The target is a UspA domain-containing protein from Bacillales, possibly a single domain of it.

Target sequence: MENTILVPVDGSDHSRRALKFAVHIAKGLQAKIIVLNVQLSLNTRNVKRFISQEELHEYQEGEAQEAIDKVLDIVQDQGLEVVTKSRIGLPDLEICKEAEEEQVTMIVMGTRGLGAFKRNILGSVSYSVLHEAPVPVTVVP

Starting antibody Fv, numbered sequentially along each chain: VH: QVQLVESGAEVKKPGSSVKVSCKASGGSIDNRYFSWVRQAPGRGLEWMGRFDLRTNMANYAQNFPGRVTITADKSTSTVYMELRSLTSDDTAVYYCARQVFYWGLKVWGQGTMVTVSS VL: AIRMTQSPSTLSASVGDRVTITCRASQTISKALAWYQQKPGKAPKLLIYDASNLRSGVPSRFSGSGSGTEFTLTISSLQPDDFATYYCQQHYYWPHLTFGQGTRLEIK

Structures and binding effects alike come from prediction, with no laboratory test behind them.

## Design 1: two leucines

What happens with heavy-chain F101L and light-chain Y93L? The design is predicted to bind more tightly than the start, and both substitutions carry forward.

In CDR-H3, F101 lies against target E58, E61, G62 and Q65, while L101 keeps only Q65. In CDR-L3, L93 retains target E81 but leaves V83. Meanwhile, heavy-chain Y102 gains packing on target K85 and S86 and a hydrogen bond to the K85 backbone. The smaller side chains may let their neighbors settle closer.

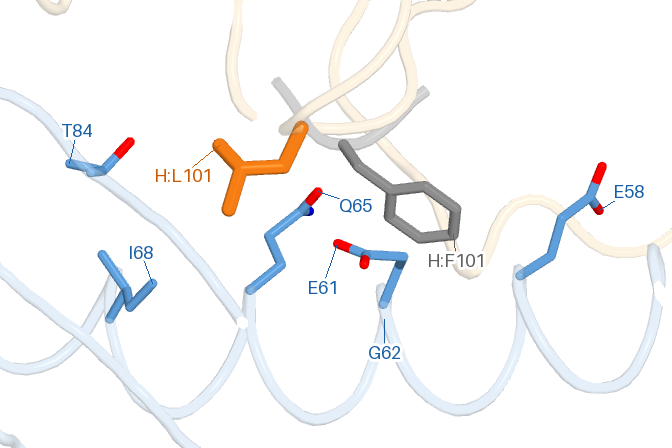
Heavy-chain F101L near target E58, E61, G62 and Q65, with the old side chain gray, the new one orange and target residues blue. Each close-up shows one of several predicted models, with close polar atoms joined by dashes; the text counts only contacts that most of the models share.

## Design 2: three aromatics and a leucine

How do heavy-chain Y33D, Y102N and W103F fare with light-chain L93Q? Computed binding goes down sharply.

The antibody cannot be placed reliably, so its new contacts are unknown. In design 1, heavy-chain Y33 hydrogen-bonds to target D69, Y102 reaches from target E61 to S86, and W103 covers target E54, H57 and E58. Shrinking all three probably removes too much support, and aspartate could repel D69.

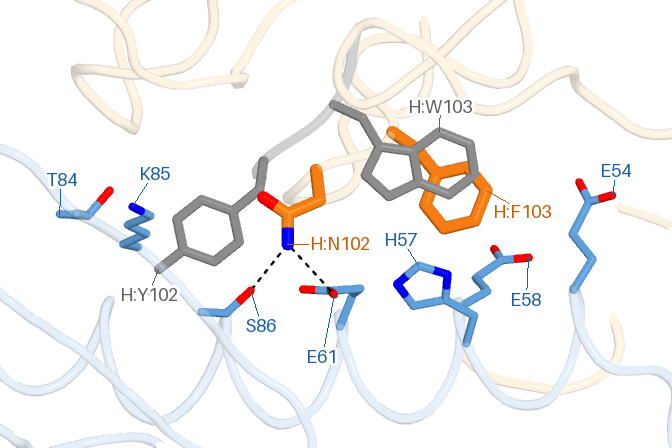
Heavy-chain Y102N and W103F with target E54, H57, E58, E61 and T84 to S86.

## Design 3: the interface's edge

What follows from heavy-chain N31P and R98W? Predicted affinity is much lower.

Neither new residue holds a steady contact, and of the old pair only R98 grazes the target, at E58. Elsewhere, heavy-chain Y33 leaves target Q65 and Y102 loses its hydrogen bond to target K85, though other contacts form. Altered loop shapes are a possible cause, since direct contacts explain little.

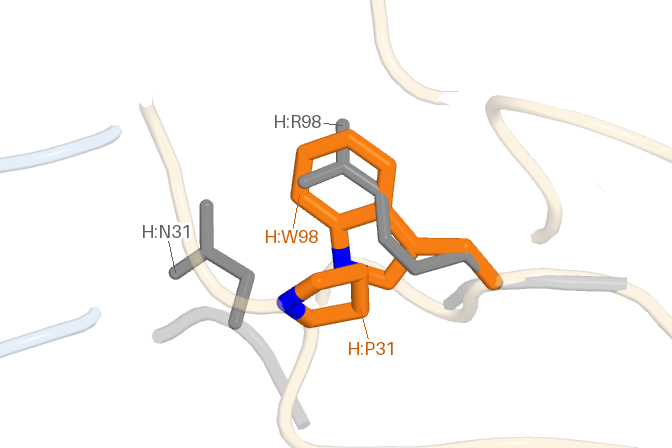
Heavy-chain N31P and R98W, with the old binder laid onto the new pose and no target residue close enough to draw.

## Design 4: lysine and proline

What do heavy-chain R54K and light-chain Y92P do? They are expected to hurt badly, and no dependable pose emerges.

In design 1, R54 rests on target E66, while Y92 hydrogen-bonds to target K32 and lies against V83. Lysine preserves the charge, but proline removes the aromatic ring and hydroxyl and constrains CDR-L3, making it the likelier cause.

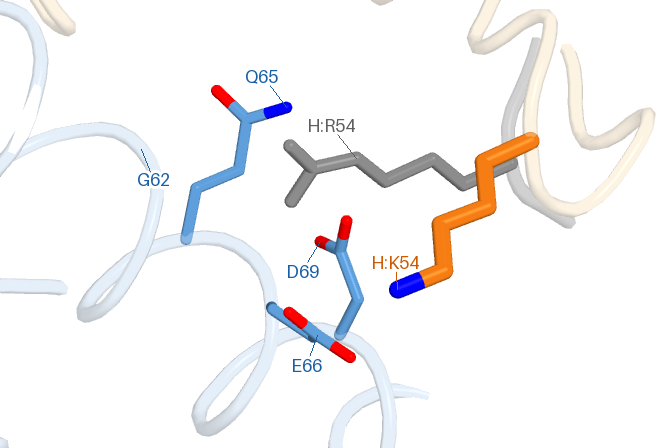
Heavy-chain R54K, laid onto the earlier design's pose, near target G62, Q65, E66 and D69.

## Design 5: two tyrosines

Can heavy-chain Y102N and light-chain Y92S stand in for the rings? The predicted effect is strongly negative, and the binding position is again uncertain.

Both tyrosines reach the target's strands, Y102 around T84 to S86 and Y92 at K32 and V83. Short polar replacements plausibly cannot maintain that hold together.

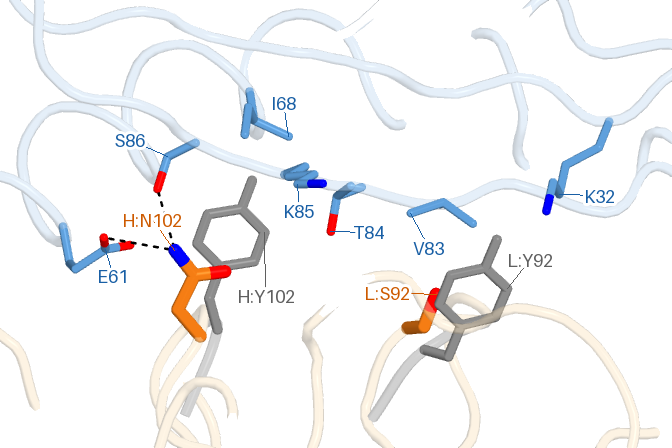
Heavy-chain Y102N and light-chain Y92S with target K32, E61, I68 and V83 to S86.

## Design 6: CDR-H3 and the light chain

What about heavy-chain L101Q and Y102D with light-chain Y49N and R55K? The design is predicted to bind more weakly.

Q101 shifts from target Q65 to E58 and G62. D102 gives up the tyrosine's contacts and sits near target E61, where like charges probably repel. N49 loses the framework tyrosine's packing on target H57, and K55 forms a salt bridge with target E58 instead of E54. Heavy-chain W103 also leaves its patch, so the cost may be shared.

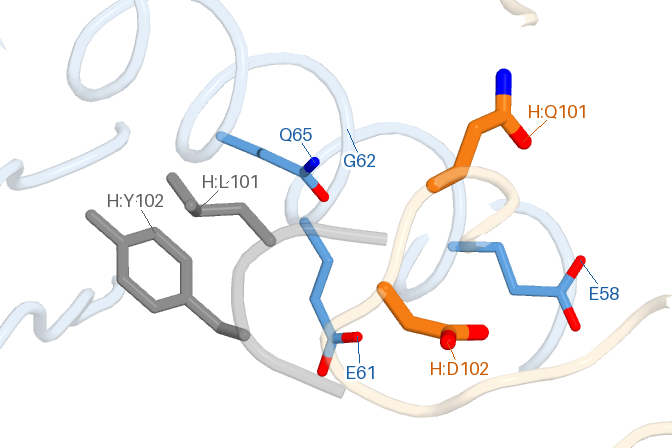
Heavy-chain Y102D and L101Q near target E58, E61, G62 and Q65, with the old binder laid onto the new pose.

## Design 7: three threonines and a proline

How does the antibody respond to heavy-chain N31T, Y33P, D52T and Y102T? Computed binding goes up relative to design 1, and all four carry forward into the best design so far.

T31 adds packing on target E66. P33 keeps target Q65 but gives up the hydrogen bond to D69. T52 rests on target D69, replacing an aspartate that probably repelled it. T102 trades the tyrosine's broad reach for backbone and side-chain hydrogen bonds to target E61. Neutral hydroxyls seem suited to this acidic helix, though no single substitution can take the credit.

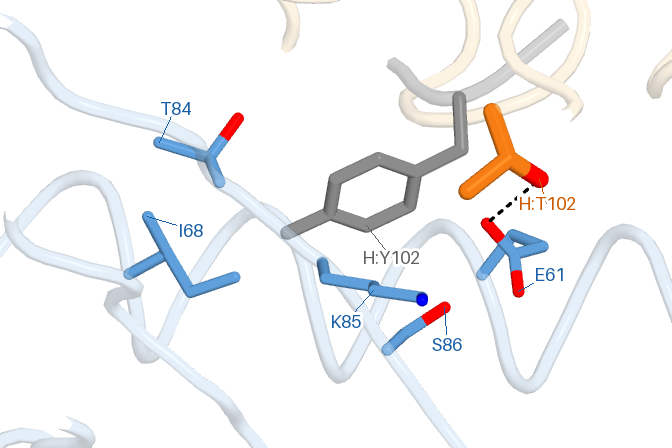
Heavy-chain Y102T with target E61, I68, T84, K85 and S86.

## Design 8: two arginines

What comes of heavy-chain R54T and light-chain R55E? Predicted affinity is about level with design 7, which stays the best design so far.

T54 loses a salt bridge with target E66 but also ends a like-charge approach to K70. E55 loses a salt bridge with target E54 and sits near acidic E58. A new salt bridge between heavy-chain R50 and target D69 may help offset these losses.

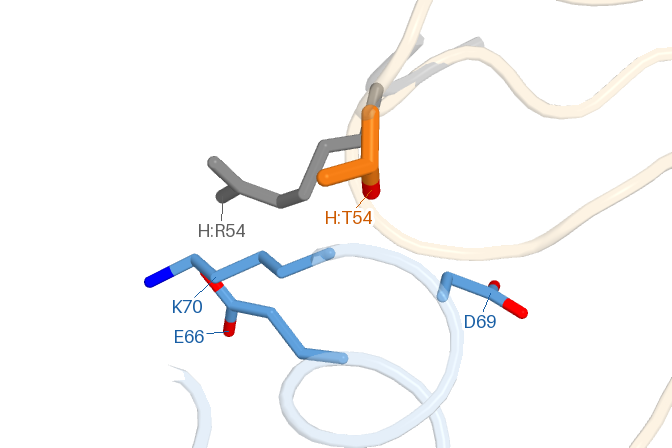
Heavy-chain R54T with target E66, D69 and K70.

## Design 9: glutamine and aspartate

Where do heavy-chain N59Q and light-chain Y92D lead? Computed binding goes down.

Q59 keeps the hydrogen bond to target Q76 and adds packing there. D92 still touches target V83 but loses the hydrogen bond to K32, despite its opposite charge. Aspartate may be too short to do the tyrosine's job.

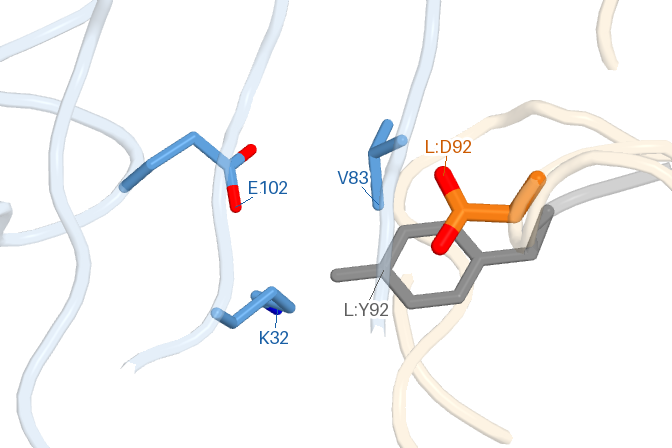
Light-chain Y92D with target K32, V83 and E102.

## Design 10: phenylalanine and leucine

What is the effect of heavy-chain R32F and M57L? Predicted affinity is higher than for design 7, making this the best design so far, and both carry forward.

In CDR-H1, F32 exchanges a salt bridge with target E58 for packing across E58, E61, G62 and Q65, the patch that heavy-chain F101 covers in the starting antibody. Glycine's lack of a side chain probably leaves room for a flat ring. L57 keeps target Q76 but leaves L72 and D73, while heavy-chain R54 moves its salt bridge from target E66 to D69.

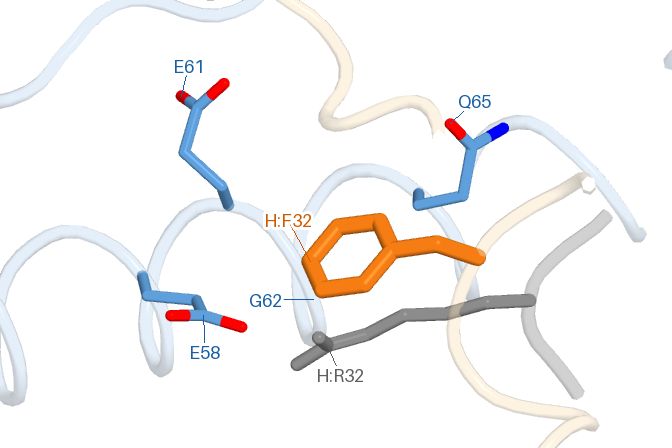
Heavy-chain R32F with target E58, E61, G62 and Q65.

## Design 11: neighbors in CDR-L3

How do light-chain Y92F and L93R compare? The pair is expected to hurt.

F92 stays on target V83 but loses both the hydrogen bond and the packing with K32. R93 adds a salt bridge with target E81, apparently too little to compensate. This suggests that the tyrosine's hydroxyl matters, although it is not tested alone.

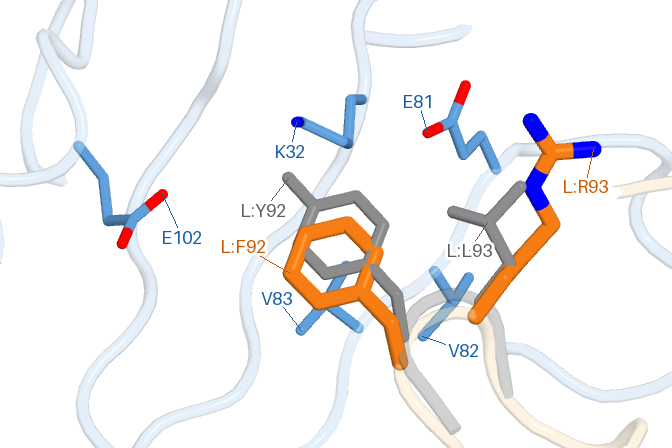
Light-chain Y92F and L93R with target K32, E81, V82, V83 and E102.

## Design 12: small chemical steps

What results from heavy-chain F32Y, V100I and T102N with light-chain L93Q? The predicted effect is negative.

Y32 hydrogen-bonds to the backbone of target E58 but packs only on G62. I100 adds target E58 to its E61 contact, N102 hydrogen-bonds to target E61 and S86, and Q93 stays on target E81. The extra hydrogen bonds may not repay the ring's reduced packing.

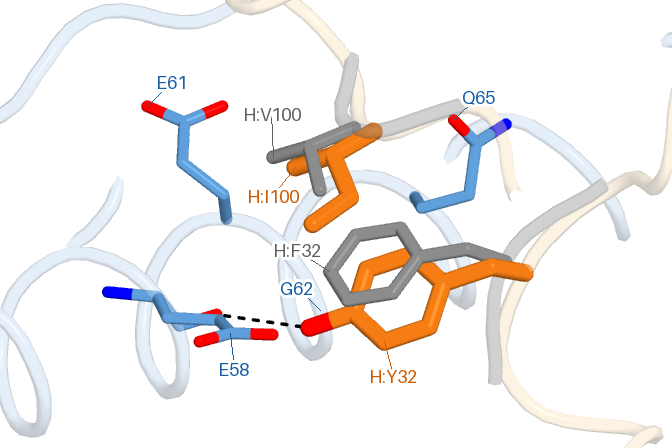
Heavy-chain F32Y and V100I with target E58, E61, G62 and Q65.

## Design 13: the second loops

Do heavy-chain N59F and light-chain S56G make a difference? Computed binding is essentially unchanged, and neither is kept.

F59 loses the hydrogen bond to target Q76, and G56 loses a backbone hydrogen bond and packing with target E54. Both now only brush the target. These outer contacts seem dispensable, or are offset as heavy-chain T102 gains a hydrogen bond to target S86.

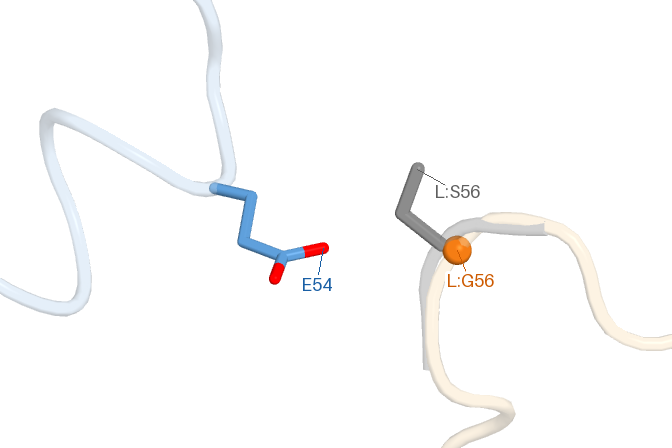
Light-chain S56G beside target E54.

## Design 14: three amides and a methionine

What happens with heavy-chain P33Q and V100N plus light-chain Q27M and W94Q? The design is predicted to bind far more weakly.

Q94 keeps the backbone pairing with target V82 and hydrogen-bonds to T84, but loses tryptophan's packing on L72, V75, Q76 and V82. Uncovering this largely hydrophobic patch is a likely cost. Q33 trades target Q65 for a hydrogen bond to D69, N100 leaves target E61, and M27 has no steady contact. Heavy-chain F32 also loses most of its packing.

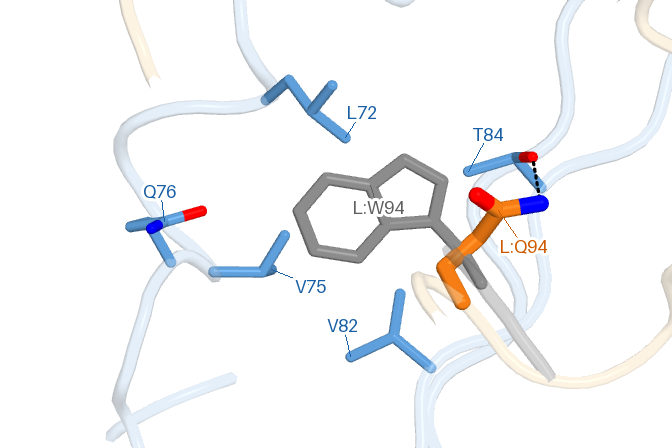
Light-chain W94Q with target L72, V75, Q76, V82 and T84.

## Design 15: rearranging charges

How do heavy-chain R54N and R98T fare with light-chain Q27K and S30N? Predicted affinity stays about the same, and none is kept.

N54 and T98 give up salt bridges with target D69 and E58, respectively. K27 gains one with target E81, N30 preserves the hydrogen bond to target E102, and light-chain Y92 also reaches E102. Gains and losses plausibly cancel.

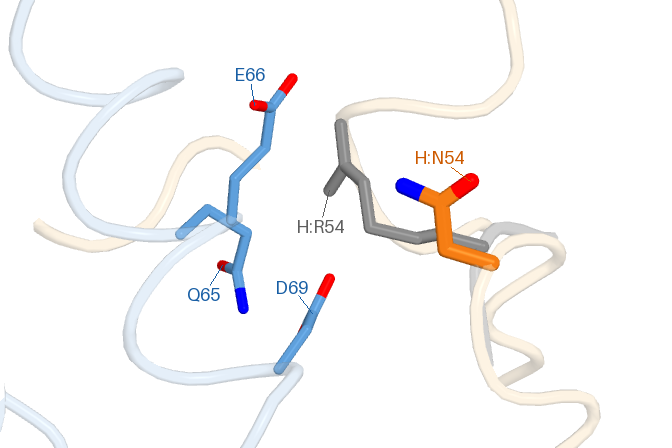
Heavy-chain R54N with target Q65, E66 and D69.

## What the target wants

Design 10 is the overall best, with a confidently modeled interface and much tighter predicted binding than the start. It carries heavy-chain N31T, R32F, Y33P, D52T, M57L, F101L and Y102T, plus light-chain Y93L.

Final sequence: VH: QVQLVESGAEVKKPGSSVKVSCKASGGSIDTFPFSWVRQAPGRGLEWMGRFTLRTNLANYAQNFPGRVTITADKSTSTVYMELRSLTSDDTAVYYCARQVLTWGLKVWGQGTMVTVSS VL: AIRMTQSPSTLSASVGDRVTITCRASQTISKALAWYQQKPGKAPKLLIYDASNLRSGVPSRFSGSGSGTEFTLTISSLQPDDFATYYCQQHYLWPHLTFGQGTRLEIK

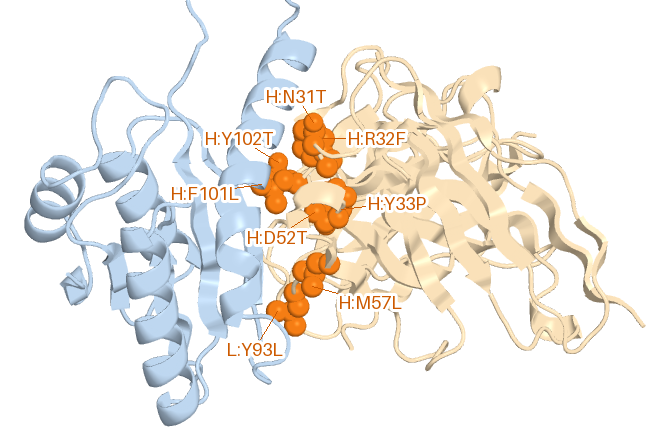
The final complex, with the target pale blue, the binder pale orange and side chains that differ from the start as orange spheres.

The predictions favor covering the target's acidic helix with close packing and neutral hydrogen bonds. On the heavy chain, that means phenylalanine at 32 over target G62, leucine at 101 between helix and strand, threonine at 102 beside target E61, and tryptophan at 103 against target H57.

On the light chain, they favor tryptophan at 94 over target L72, V75 and V82, and tyrosine at 92 spanning target K32 and V83. Every design replacing either has lower predicted affinity, though always alongside other substitutions.

Heavy-chain 54 and 59 and light-chain 56 appear more tolerant, and an added salt bridge does not ensure a computed gain. The predictions argue against acidic side chains facing target E61 or D69, and against exchanging the light chain's aromatic anchors for smaller polar residues.